Mutating a minibinder against a DUF3558 domain-containing protein

The site on this DUF3558 domain-containing protein from Dactylosporangium mixes aliphatic and aromatic side chains with charges of both signs. A binder must cover the greasy parts while giving nearby polar groups either a partner or access to water.

Target sequence: MTLRTAVLSASVLLALAGCGDDPSGQAQQAETKRNGGLYDAVDVCGLATDDQLKAALGEAPGTKERRDTDSLKACAVDGASGDFYLFMVLVRPSMGAAQQVAYDKNAAKDAKSIDATTFSSVSDGEAHVETANGELVVRVSLVYYQDGGSITDGPAVVGRLHTLLGAITRKT

Starting binder, 71 residues: MKKKELLKEKFEKFLEYAKLPNKSPIERALNLEVFLEEIKQVLLSEGDEELTEEEEKLVEEKVKEIEELFK

Here is the predicted structure of the unmutated complex.
Amino acid sequence: MTLRTAVLSASVLLALAGCGDDPSGQAQQAETKRNGGLYDAVDVCGLATDDQLKAALGEAPGTKERRDTDSLKACAVDGASGDFYLFMVLVRPSMGAAQQVAYDKNAAKDAKSIDATTFSSVSDGEAHVETANGELVVRVSLVYYQDGGSITDGPAVVGRLHTLLGAITRKT
Amino acid sequence: MKKKELLKEKFEKFLEYAKLPNKSPIERALNLEVFLEEIKQVLLSEGDEELTEEEEKLVEEKVKEIEELFK
């Protein structure tokens, strides 16, 4: 089961039905839009140097693809091998950033806390490190293509992704 | 009701995208990842209506279909 599939499971929907009890969150959503001016200009593919991408991938980076929507800004970067890619995303969440990180952690298989706002998760096809940074969720993942193989050293991959996450977070 | 309509719109748009030919592997991967995050944002949005158990099952089934199409 991948992290993406687990996030959309029926149990996840039931666990987060409590979004009606937070009257203070609405005012912060309005402030988030005003405070997101730097977010509106950001290019996620430009937040990491090629050396930082290489360190996270464990190999030279290849092609980069950028996609922005109203709620997120994303970059995917191929490893030169063609076996896997990095996915880097900044999310302006529909709920608070800490609340979405908690949602994501609860949905992830074998999630491990790194600190109060940060967790990692590893499966055979994907490693994921995610944090709340102010009003944004910041996440980096390394994801194997279907025929590319699997993660063999989860802790090492998590460590590399956590380093990249820190570099991105300092610029957001 | 509103949440269900938004989900249908997102799925329909992505399925139309998925029919287009000549996507590189990284472009396909990025668009799948973005689609999954957008679905999550609809599910997590503040709203007056929650999905029924049947609607949740349908969302899960449709996500599986999309993931298999892209694998």
């Amino acid at each position: 089961m991948t992290l993406r599939t687990a996030v959309l499971s029926a149990s996840v929907l039931l666990a987060l039905a409590g979004c009606g009890d937070d009257p203070s969150g609405q005012a912060q959503q309005a402030e988030t839009k005003r405070n997101g001016g730097l977010y509106d200009a950001v290019d996620v593919c430009g937040l990491a140097t090629d050396d930082q991408l290489k360190a996270a991938l464990g190999e030279a980076p290849g092609t980069k693809e950028r996609r922005d929507t109203d709620s997120l800004k994303a970059c995917a970067v191929d490893g030169a091998s063609g076996d896997f890619y990095l996915f880097m995303v900044l999310v302006r969440p529909s709920m608070g950033a800490a609340q979405q990180v908690a949602y994501d952690k609860n949905a992830a298989k074998d999630a491990k806390s790194i600190d109060a706002t940060t967790f990692s998760s590893v499966s055979d096809g994907e490693a994921h490190v995610e944090t709340a940074n102010g009003e944004l969720v910041v996440r980096v993942s390394l994801v194997y293509y279907q025929d590319g193989g699997s993660i063999t050293d989860g802790p090492a991959v998590v460590g590399r992704l956590h380093t990249l996450l820190g570099a991105i977070t300092r610029k957001t | 009701m509103k949440k269900k309509e938004l989900l249908k719109e997102k799925f329909e748009k992505f399925l139309e995208y998925a029919k287009l030919p000549n996507k590189s592997p990284i472009e396909r991967a990025l668009n799948l990842e973005v689609f999954l995050e957008e679905i999550k944002q609809v599910l997590l949005s503040e709203g007056d209506e929650e999905l029924t158990e049947e609607e949740e099952k349908l969302v899960e089934e449709k996500v599986k279909e999309i993931e298999e199409l892209f694998k």

All structures and effects here come from computation, not experiment. Every mutation is in the binder, and each mutant is built from and compared with the incumbent, the best design so far.

Problem: Is Leu36→Phe + Glu38→Leu + Leu43→Met + Leu44→Ala tolerated without loss of predicted affinity?

Solution: No, much predicted affinity is lost. In the binder's second helix, Leu44 lies against target Met95, Gln100 and Tyr103, whereas alanine reaches only Tyr103. Leu38 forfeits the hydrogen bond to target Thr69, and Phe36 loses touch with target Arg4. The binder shifts, and new contacts from Met43 to target Leu16 and Leu38 to target Leu72 evidently cannot compensate.

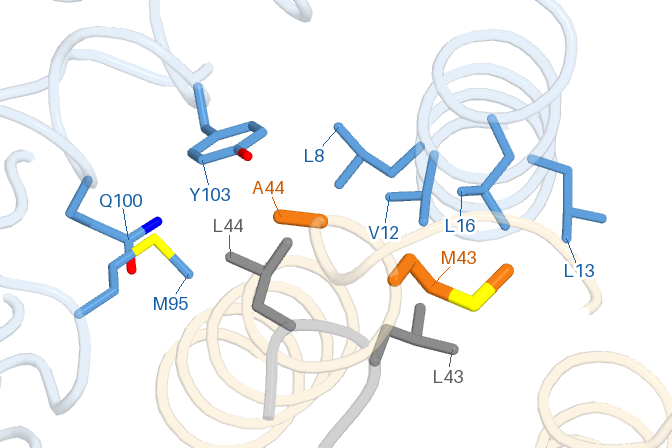
Leu44→Ala and Leu43→Met near target Leu16, Met95 and Tyr103, with old side chains gray, new ones orange and target residues blue. Dashes in these pictures mark polar contacts in a single prediction; the text counts only contacts that most of the models share.

Problem: Would the binder be expected to bind better or worse after Ala29→Val + Glu37→Gly + Glu46→Tyr?

Solution: Neither, it should be similar, and the incumbent stays. Val29 extends alanine's contact with target Tyr85 to Phe87 and Tyr145, while Tyr46, in a loop, only grazes the target. Gly37 gives up the salt bridge to target Arg139, so that bridge is either dispensable or offset by the extra packing.

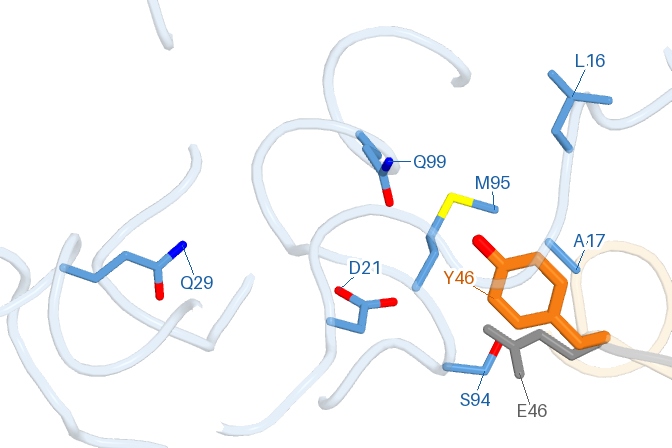
Glu46→Tyr near target Leu16, Ser94 and Gln99.

Problem: Could you advise whether Glu37→Asp + Gln41→Phe + Leu44→Lys weakens or strengthens the modelled grip?

Solution: It weakens it in the model. Asp37 keeps glutamate's contacts, but phenylalanine cannot reproduce the side-chain hydrogen bonds of Gln41 to target Ser94 and Gln100. Lys44 gains a salt bridge to target Asp104 while leaving Met95 and Gln100. Exchanging polar and nonpolar character at these two positions probably suits neither.

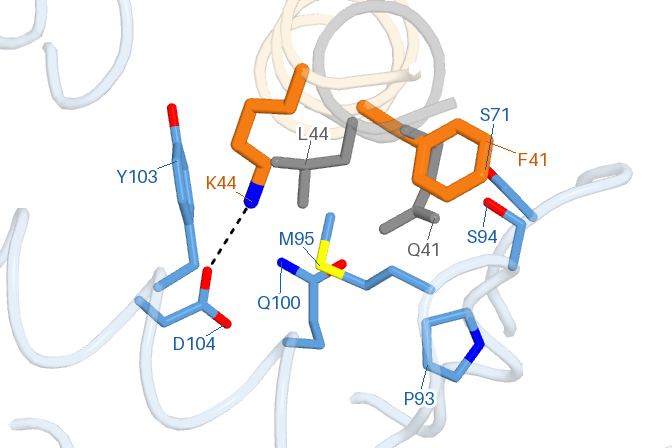
Gln41→Phe and Leu44→Lys near target Ser71, Ser94, Tyr103 and Asp104.

Problem: Does predicted affinity survive Lys40→Glu + Leu44→Lys + Glu67→Arg?

Solution: No, it is predicted to fall. Lys40 pairs with target Asp104 and rests on Val7 and Tyr103; glutamate loses all three and sets one negative charge beside another. That repulsion is a plausible cause, though Lys44 also drops the contact with target Gln100. Position 67, in the third helix, has little contact to lose.

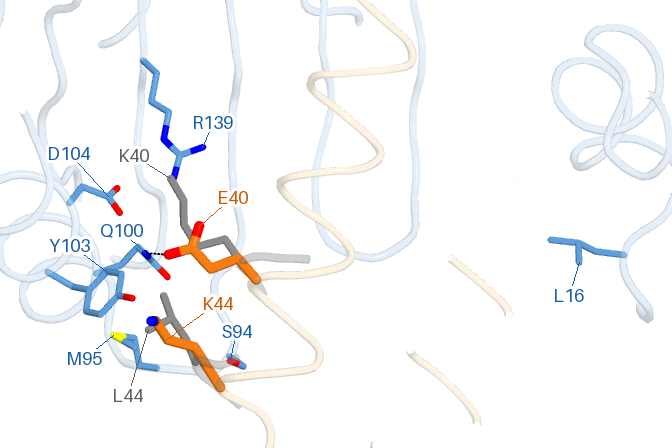
Leu44→Lys and Lys40→Glu near target Met95, Tyr103, Asp104 and Arg139.

Problem: Should binding be better or worse after Glu33→Asp + Glu46→Ser + Glu67→Asp?

Solution: Neither, it is predicted to stay about level, so nothing is carried forward. Although shorter, Asp33 still hydrogen-bonds to target Tyr85 and touches Phe87. Ser46 and Asp67 make no lasting contact and replace residues that made little or none.

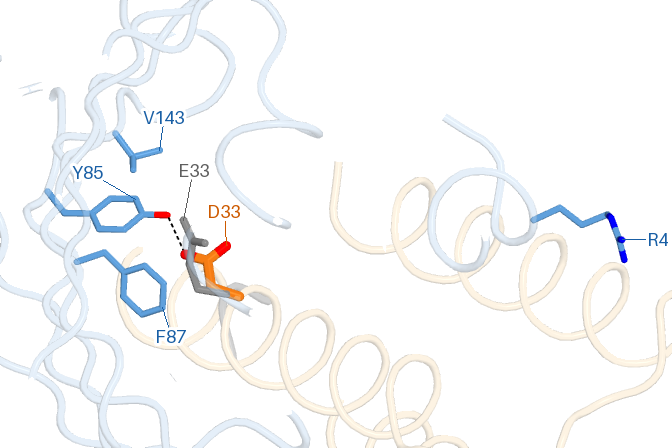
Glu33→Asp beside target Tyr85 and Phe87.

Problem: Does Ile26→Trp + Glu38→Asn + Leu44→Asp + Glu60→Phe weaken or strengthen the computed grip?

Solution: It weakens the computed grip greatly. No reliable binding arrangement emerges, so the new contacts are unknown. Ile26 nestles among target Thr63, Glu65, Ala76, Asp78 and Tyr85, where tryptophan may be too bulky, and Asp44 puts a charge where leucine covers target Met95 and Tyr103. Neither can be singled out.

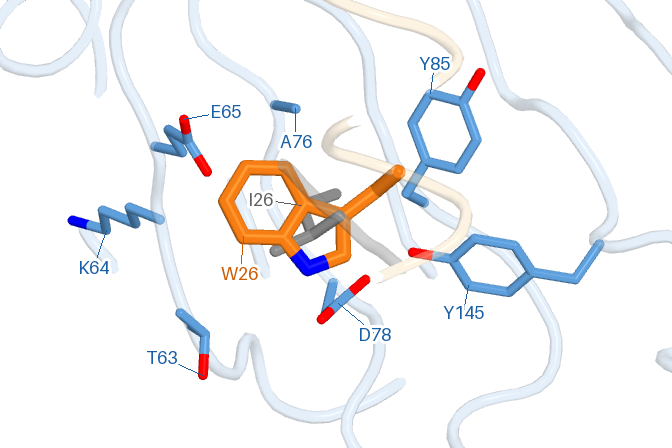
Ile26→Trp near target Thr63, Glu65, Ala76, Asp78 and Tyr85.

Problem: Is Ile26→Thr + Glu38→Tyr + Glu60→Ile tolerated without loss of modelled affinity?

Solution: No, modelled affinity drops sharply. Smaller and more polar than isoleucine, Thr26 keeps target Glu65, Ala76 and Tyr85 but misses Thr63 and Asp78, suggesting an underfilled patch. Tyr38 loses glutamate's bond to target Thr69 and finds no other partner. Ile60 settles against target Ser9, apparently too little in return.

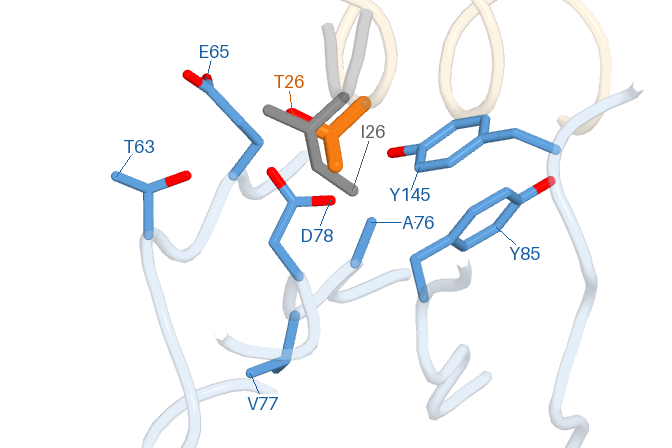
Ile26→Thr near target Thr63, Ala76, Asp78 and Tyr85.

Problem: Would predicted binding be better or worse after Val34→Arg + Lys40→Ile + Lys71→Leu?

Solution: Far worse, apparently, and the complex cannot be modelled with confidence. Val34 sits against target Arg67 and Leu72, where another arginine could bring crowding and repulsion. Ile40 cannot form lysine's salt bridge to target Asp104. Both explanations are inferences from the old contacts; terminal Lys71 touches only target Gln146.

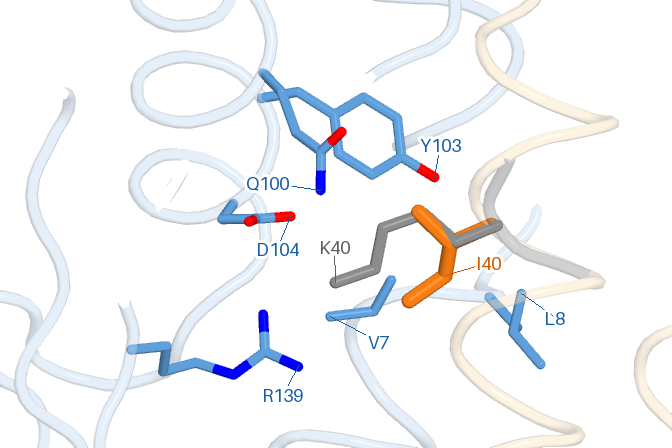
Lys40→Ile, overlaid on the incumbent's pose, near target Val7, Tyr103 and Asp104.

Problem: Could you kindly say whether Ser24→Thr + Pro25→Lys + Ile26→Leu + Ala29→His weakens or strengthens the predicted grip?

Solution: It strengthens the predicted grip, and this mutant becomes the incumbent. Lys25 keeps proline's contact with target Tyr145 and adds a hydrogen bond to the backbone of target Gly82. Leu26 preserves all of isoleucine's partners, His29 spans target Tyr85 and Tyr145, and Thr24 makes no steady contact. Fuller coverage of the tyrosines may help, but the credit belongs to the set.

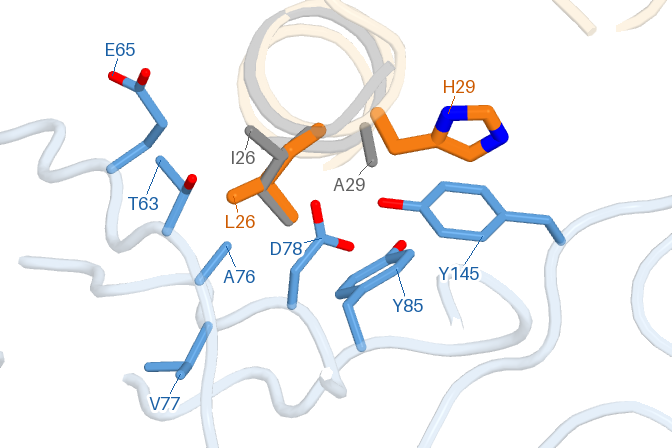
Ile26→Leu and Ala29→His near target Ala76, Asp78, Tyr85 and Tyr145.

Problem: Is His29→Phe + Leu30→Tyr + Gln41→Val accepted with no cost in predicted affinity?

Solution: No, predicted affinity is lost. Phe29 retains both target tyrosines. Tyr30 gains a hydrogen bond to target Glu65, but the binder moves and its Val34 leaves target Arg67 and Leu72. Val41 abandons glutamine's bonds to target Ser94 and Gln100, which again suggests that this spot needs a polar side chain.

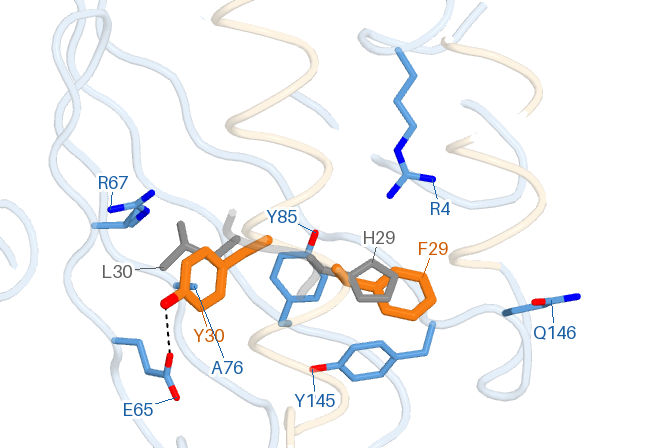
Leu30→Tyr and His29→Phe near target Glu65, Arg67, Tyr85 and Tyr145.

Problem: Would the binder be expected to do better or worse with Lys25→Arg + Glu37→Gly + Glu67→His?

Solution: Neither, it should bind similarly, and the incumbent remains. Arg25 reproduces lysine's contacts with target Gly82 and Tyr145, and His67 merely brushes the target. Gly37 again removes the bridge to target Arg139 with no evident penalty, strengthening the case that it is optional.

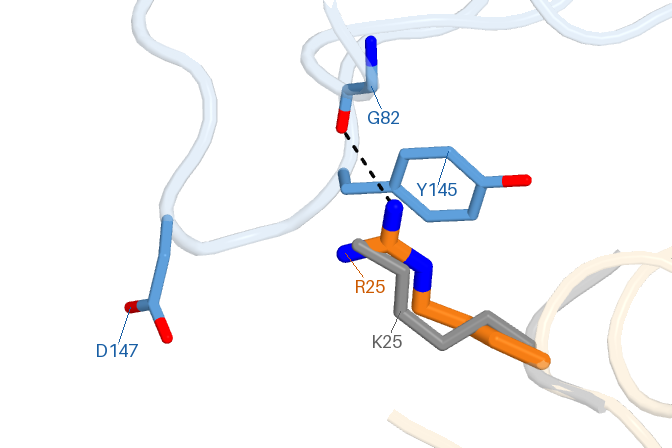
Lys25→Arg near target Gly82, Tyr145 and Asp147.

Problem: Does Lys25→Ile + Glu37→Asn + Val63→Ile loosen or tighten the modelled grip?

Solution: It loosens it in the model. Ile25 keeps target Tyr145 but loses the Gly82 hydrogen bond, Asn37 trades target Arg139 for a bond to Ser71, and Ile63 makes no steady contact. Since glycine is tolerated at 37, the missing bridge is a poor explanation. A shift that pulls binder Leu26 off target Thr63 and Val34 off target Leu72 may matter more.

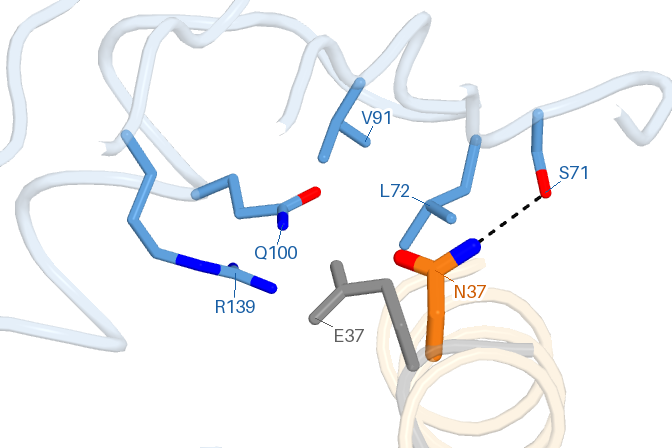
Glu37→Asn near target Ser71, Leu72 and Arg139.

Problem: Is Leu26→Lys + Leu36→Val + Ser45→Gln + Glu46→Arg tolerated without loss of computed affinity?

Solution: No, computed affinity declines. Lys26 forms a salt bridge with target Asp78 and a hydrogen bond to the Thr63 backbone, and Arg46 reaches target Met95; positions 36 and 45 contribute little before or after. The added contacts do not explain the loss, although stripping water from a lysine where leucine fits could cost more than its bonds repay.

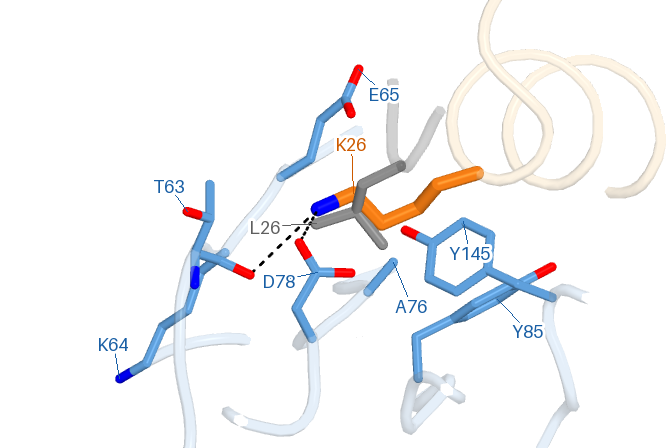
Leu26→Lys near target Thr63, Asp78 and Tyr85.

Problem: Should the binder bind better or worse after Leu15→Glu + Glu27→Gln + Glu46→Ala?

Solution: Better, by prediction, and this mutant is the new incumbent. Glu27 faces the like charge of target Glu65, whereas neutral glutamine hydrogen-bonds to it. That is the likeliest reason, though not an isolated one; positions 15 and 46 have no steady contact. As the binder resettles, its Phe14 meets target Arg67 and its Glu38 bonds to target Ser71.

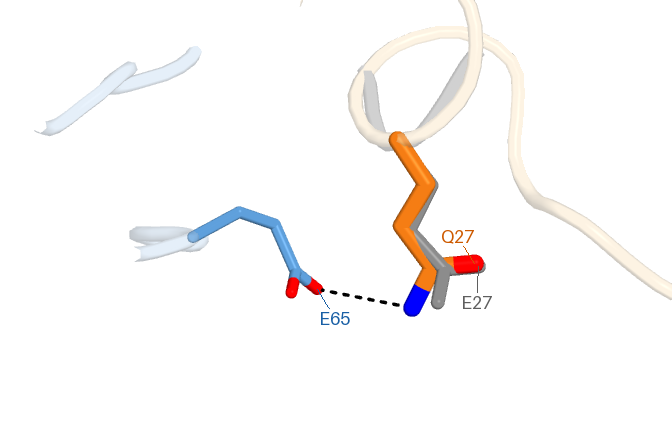
Glu27→Gln beside target Glu65.

Problem: Could you advise whether Phe14→Glu + Leu30→Tyr + Glu37→Phe + Lys40→His weakens or strengthens the expected grip?

Solution: It weakens the expected grip severely, leaving no trustworthy model of the complex. The mutant removes the Phe14 ring from target Arg67 and replaces the lysine paired with target Asp104 by a shorter, mostly neutral histidine. Tyr30 may also crowd the space leucine fills between target Glu65, Arg67, Ala76 and Phe87. Blame cannot be apportioned.

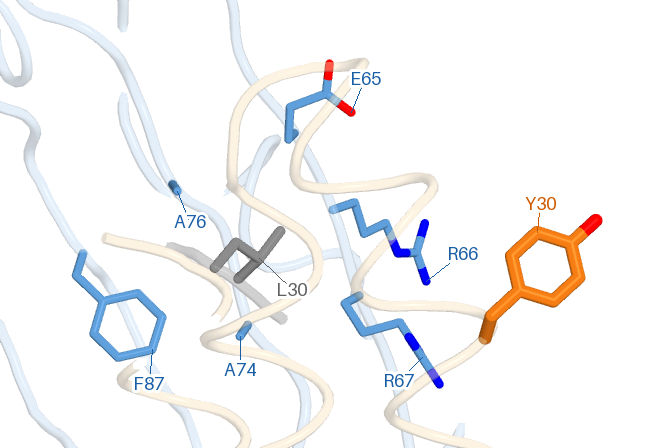
Leu30→Tyr, overlaid on the incumbent's pose, near target Glu65, Arg67, Ala76 and Phe87.

Problem: Is predicted affinity preserved with Asn31→Arg + Glu33→Leu + Val42→Ile?

Solution: No, the predicted loss is large. Asn31 hydrogen-bonds to target Arg67, while arginine makes no lasting contact and would be repelled by that partner. Binder Phe14 also leaves target Arg67, and Glu38 loses target Ser71. Leu33 keeps target Phe87 and adds Leu3, and position 42 stays clear of the interface.

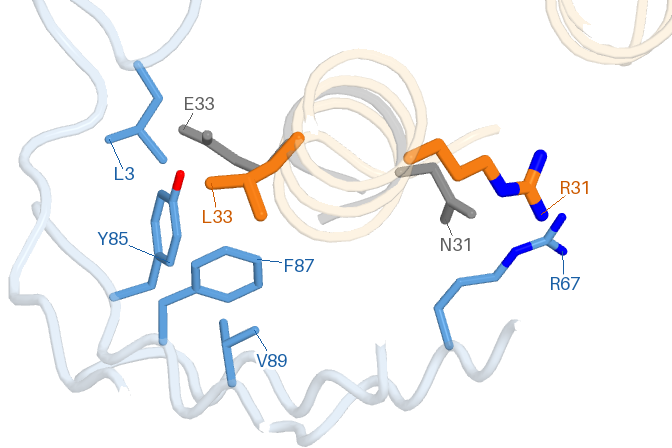
Glu33→Leu and Asn31→Arg near target Leu3, Arg67 and Phe87.

Problem: Would modelled binding be better or worse after Leu20→Glu + Asn31→Arg + Glu33→Leu?

Solution: Worse, apparently. Position 20, in a loop, has no steady contact either way, and Leu33 now touches target Phe87 and Val89. Once more, target Arg67 loses both Asn31 and Phe14 of the binder. The recurrence implicates the shared pair of mutations without separating Arg31 from Leu33.

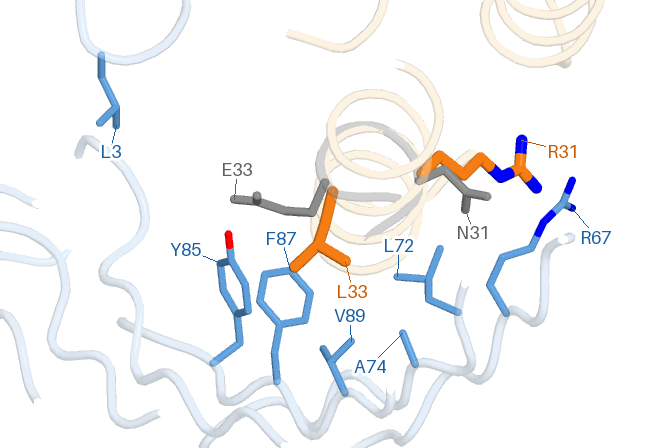
Glu33→Leu and Asn31→Arg near target Arg67, Phe87 and Val89.

Problem: Does Lys25→Leu + Glu33→Arg + Leu36→Gln + Leu43→Ile weaken or strengthen the predicted grip?

Solution: Neither, the predicted grip is essentially unchanged, and the incumbent stays. Lys25 no longer bonds to target Gly82 in the incumbent, so leucine matches its remaining contact with Tyr145. Arg33 keeps target Phe87 and adds a salt bridge to Glu126, while Ile43 approaches target Val7 as position 36 leaves it. Position 33 seems to accept either charge.

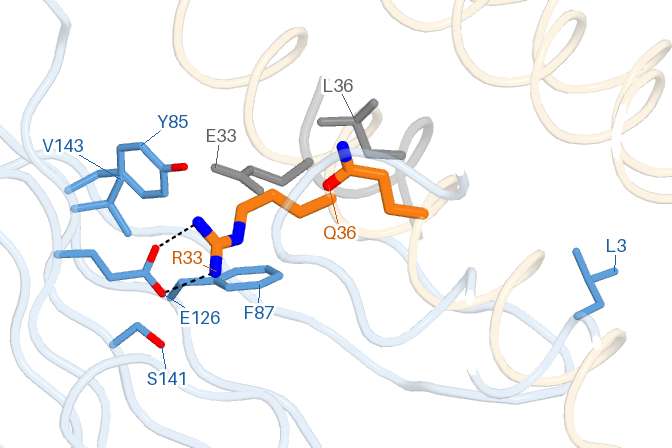
Glu33→Arg and Leu36→Gln near target Leu3, Phe87 and Glu126.

The best design overall carries Leu15→Glu + Ser24→Thr + Pro25→Lys + Ile26→Leu + Glu27→Gln + Ala29→His + Glu46→Ala. It is predicted to bind better than the start, with a confidently modelled interface.

Final sequence: MKKKELLKEKFEKFEEYAKLPNKTKLQRHLNLEVFLEEIKQVLLSAGDEELTEEEEKLVEEKVKEIEELFK

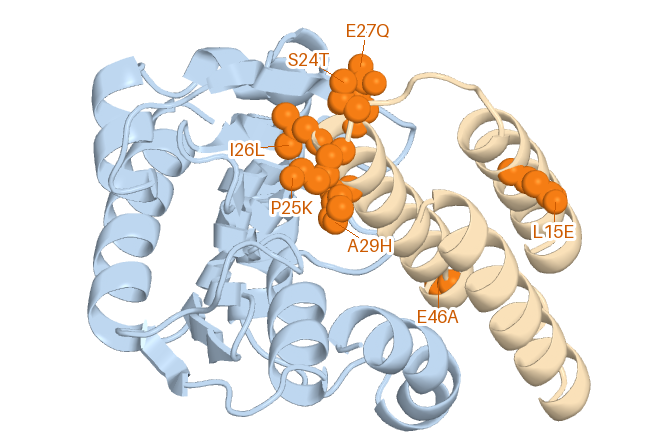
The final complex, with the target pale blue, the binder pale orange and side chains that differ from the start as orange spheres.

The predictions favor an interface carried by the binder's second helix, though mutations tested in groups leave each preference tentative. Toward the target's strands, they favor leucine or isoleucine at 26, leucine at 30 and valine at 34, with histidine at 29 covering target Tyr85 and Tyr145. Among these nonpolar contacts, neutral amides suit the target's charges: Gln27 for target Glu65 and Asn31 for target Arg67, which binder Phe14 also covers.

Farther along, they favor Glu38 for target Thr69 and Ser71, Lys40 for target Asp104, Gln41 for target Ser94 and Gln100, and Leu44 for target Met95 and Tyr103. Positions 25, 33, 37, 46 and 67 allow some variety. The predictions disfavor bulky, small polar or charged residues at 26, tyrosine at 30, arginine at 31 or 34 near target Arg67, an acid at 40, nonpolar residues at 41, and alanine or a charge at 44. An extra salt bridge does not by itself signal better predicted binding.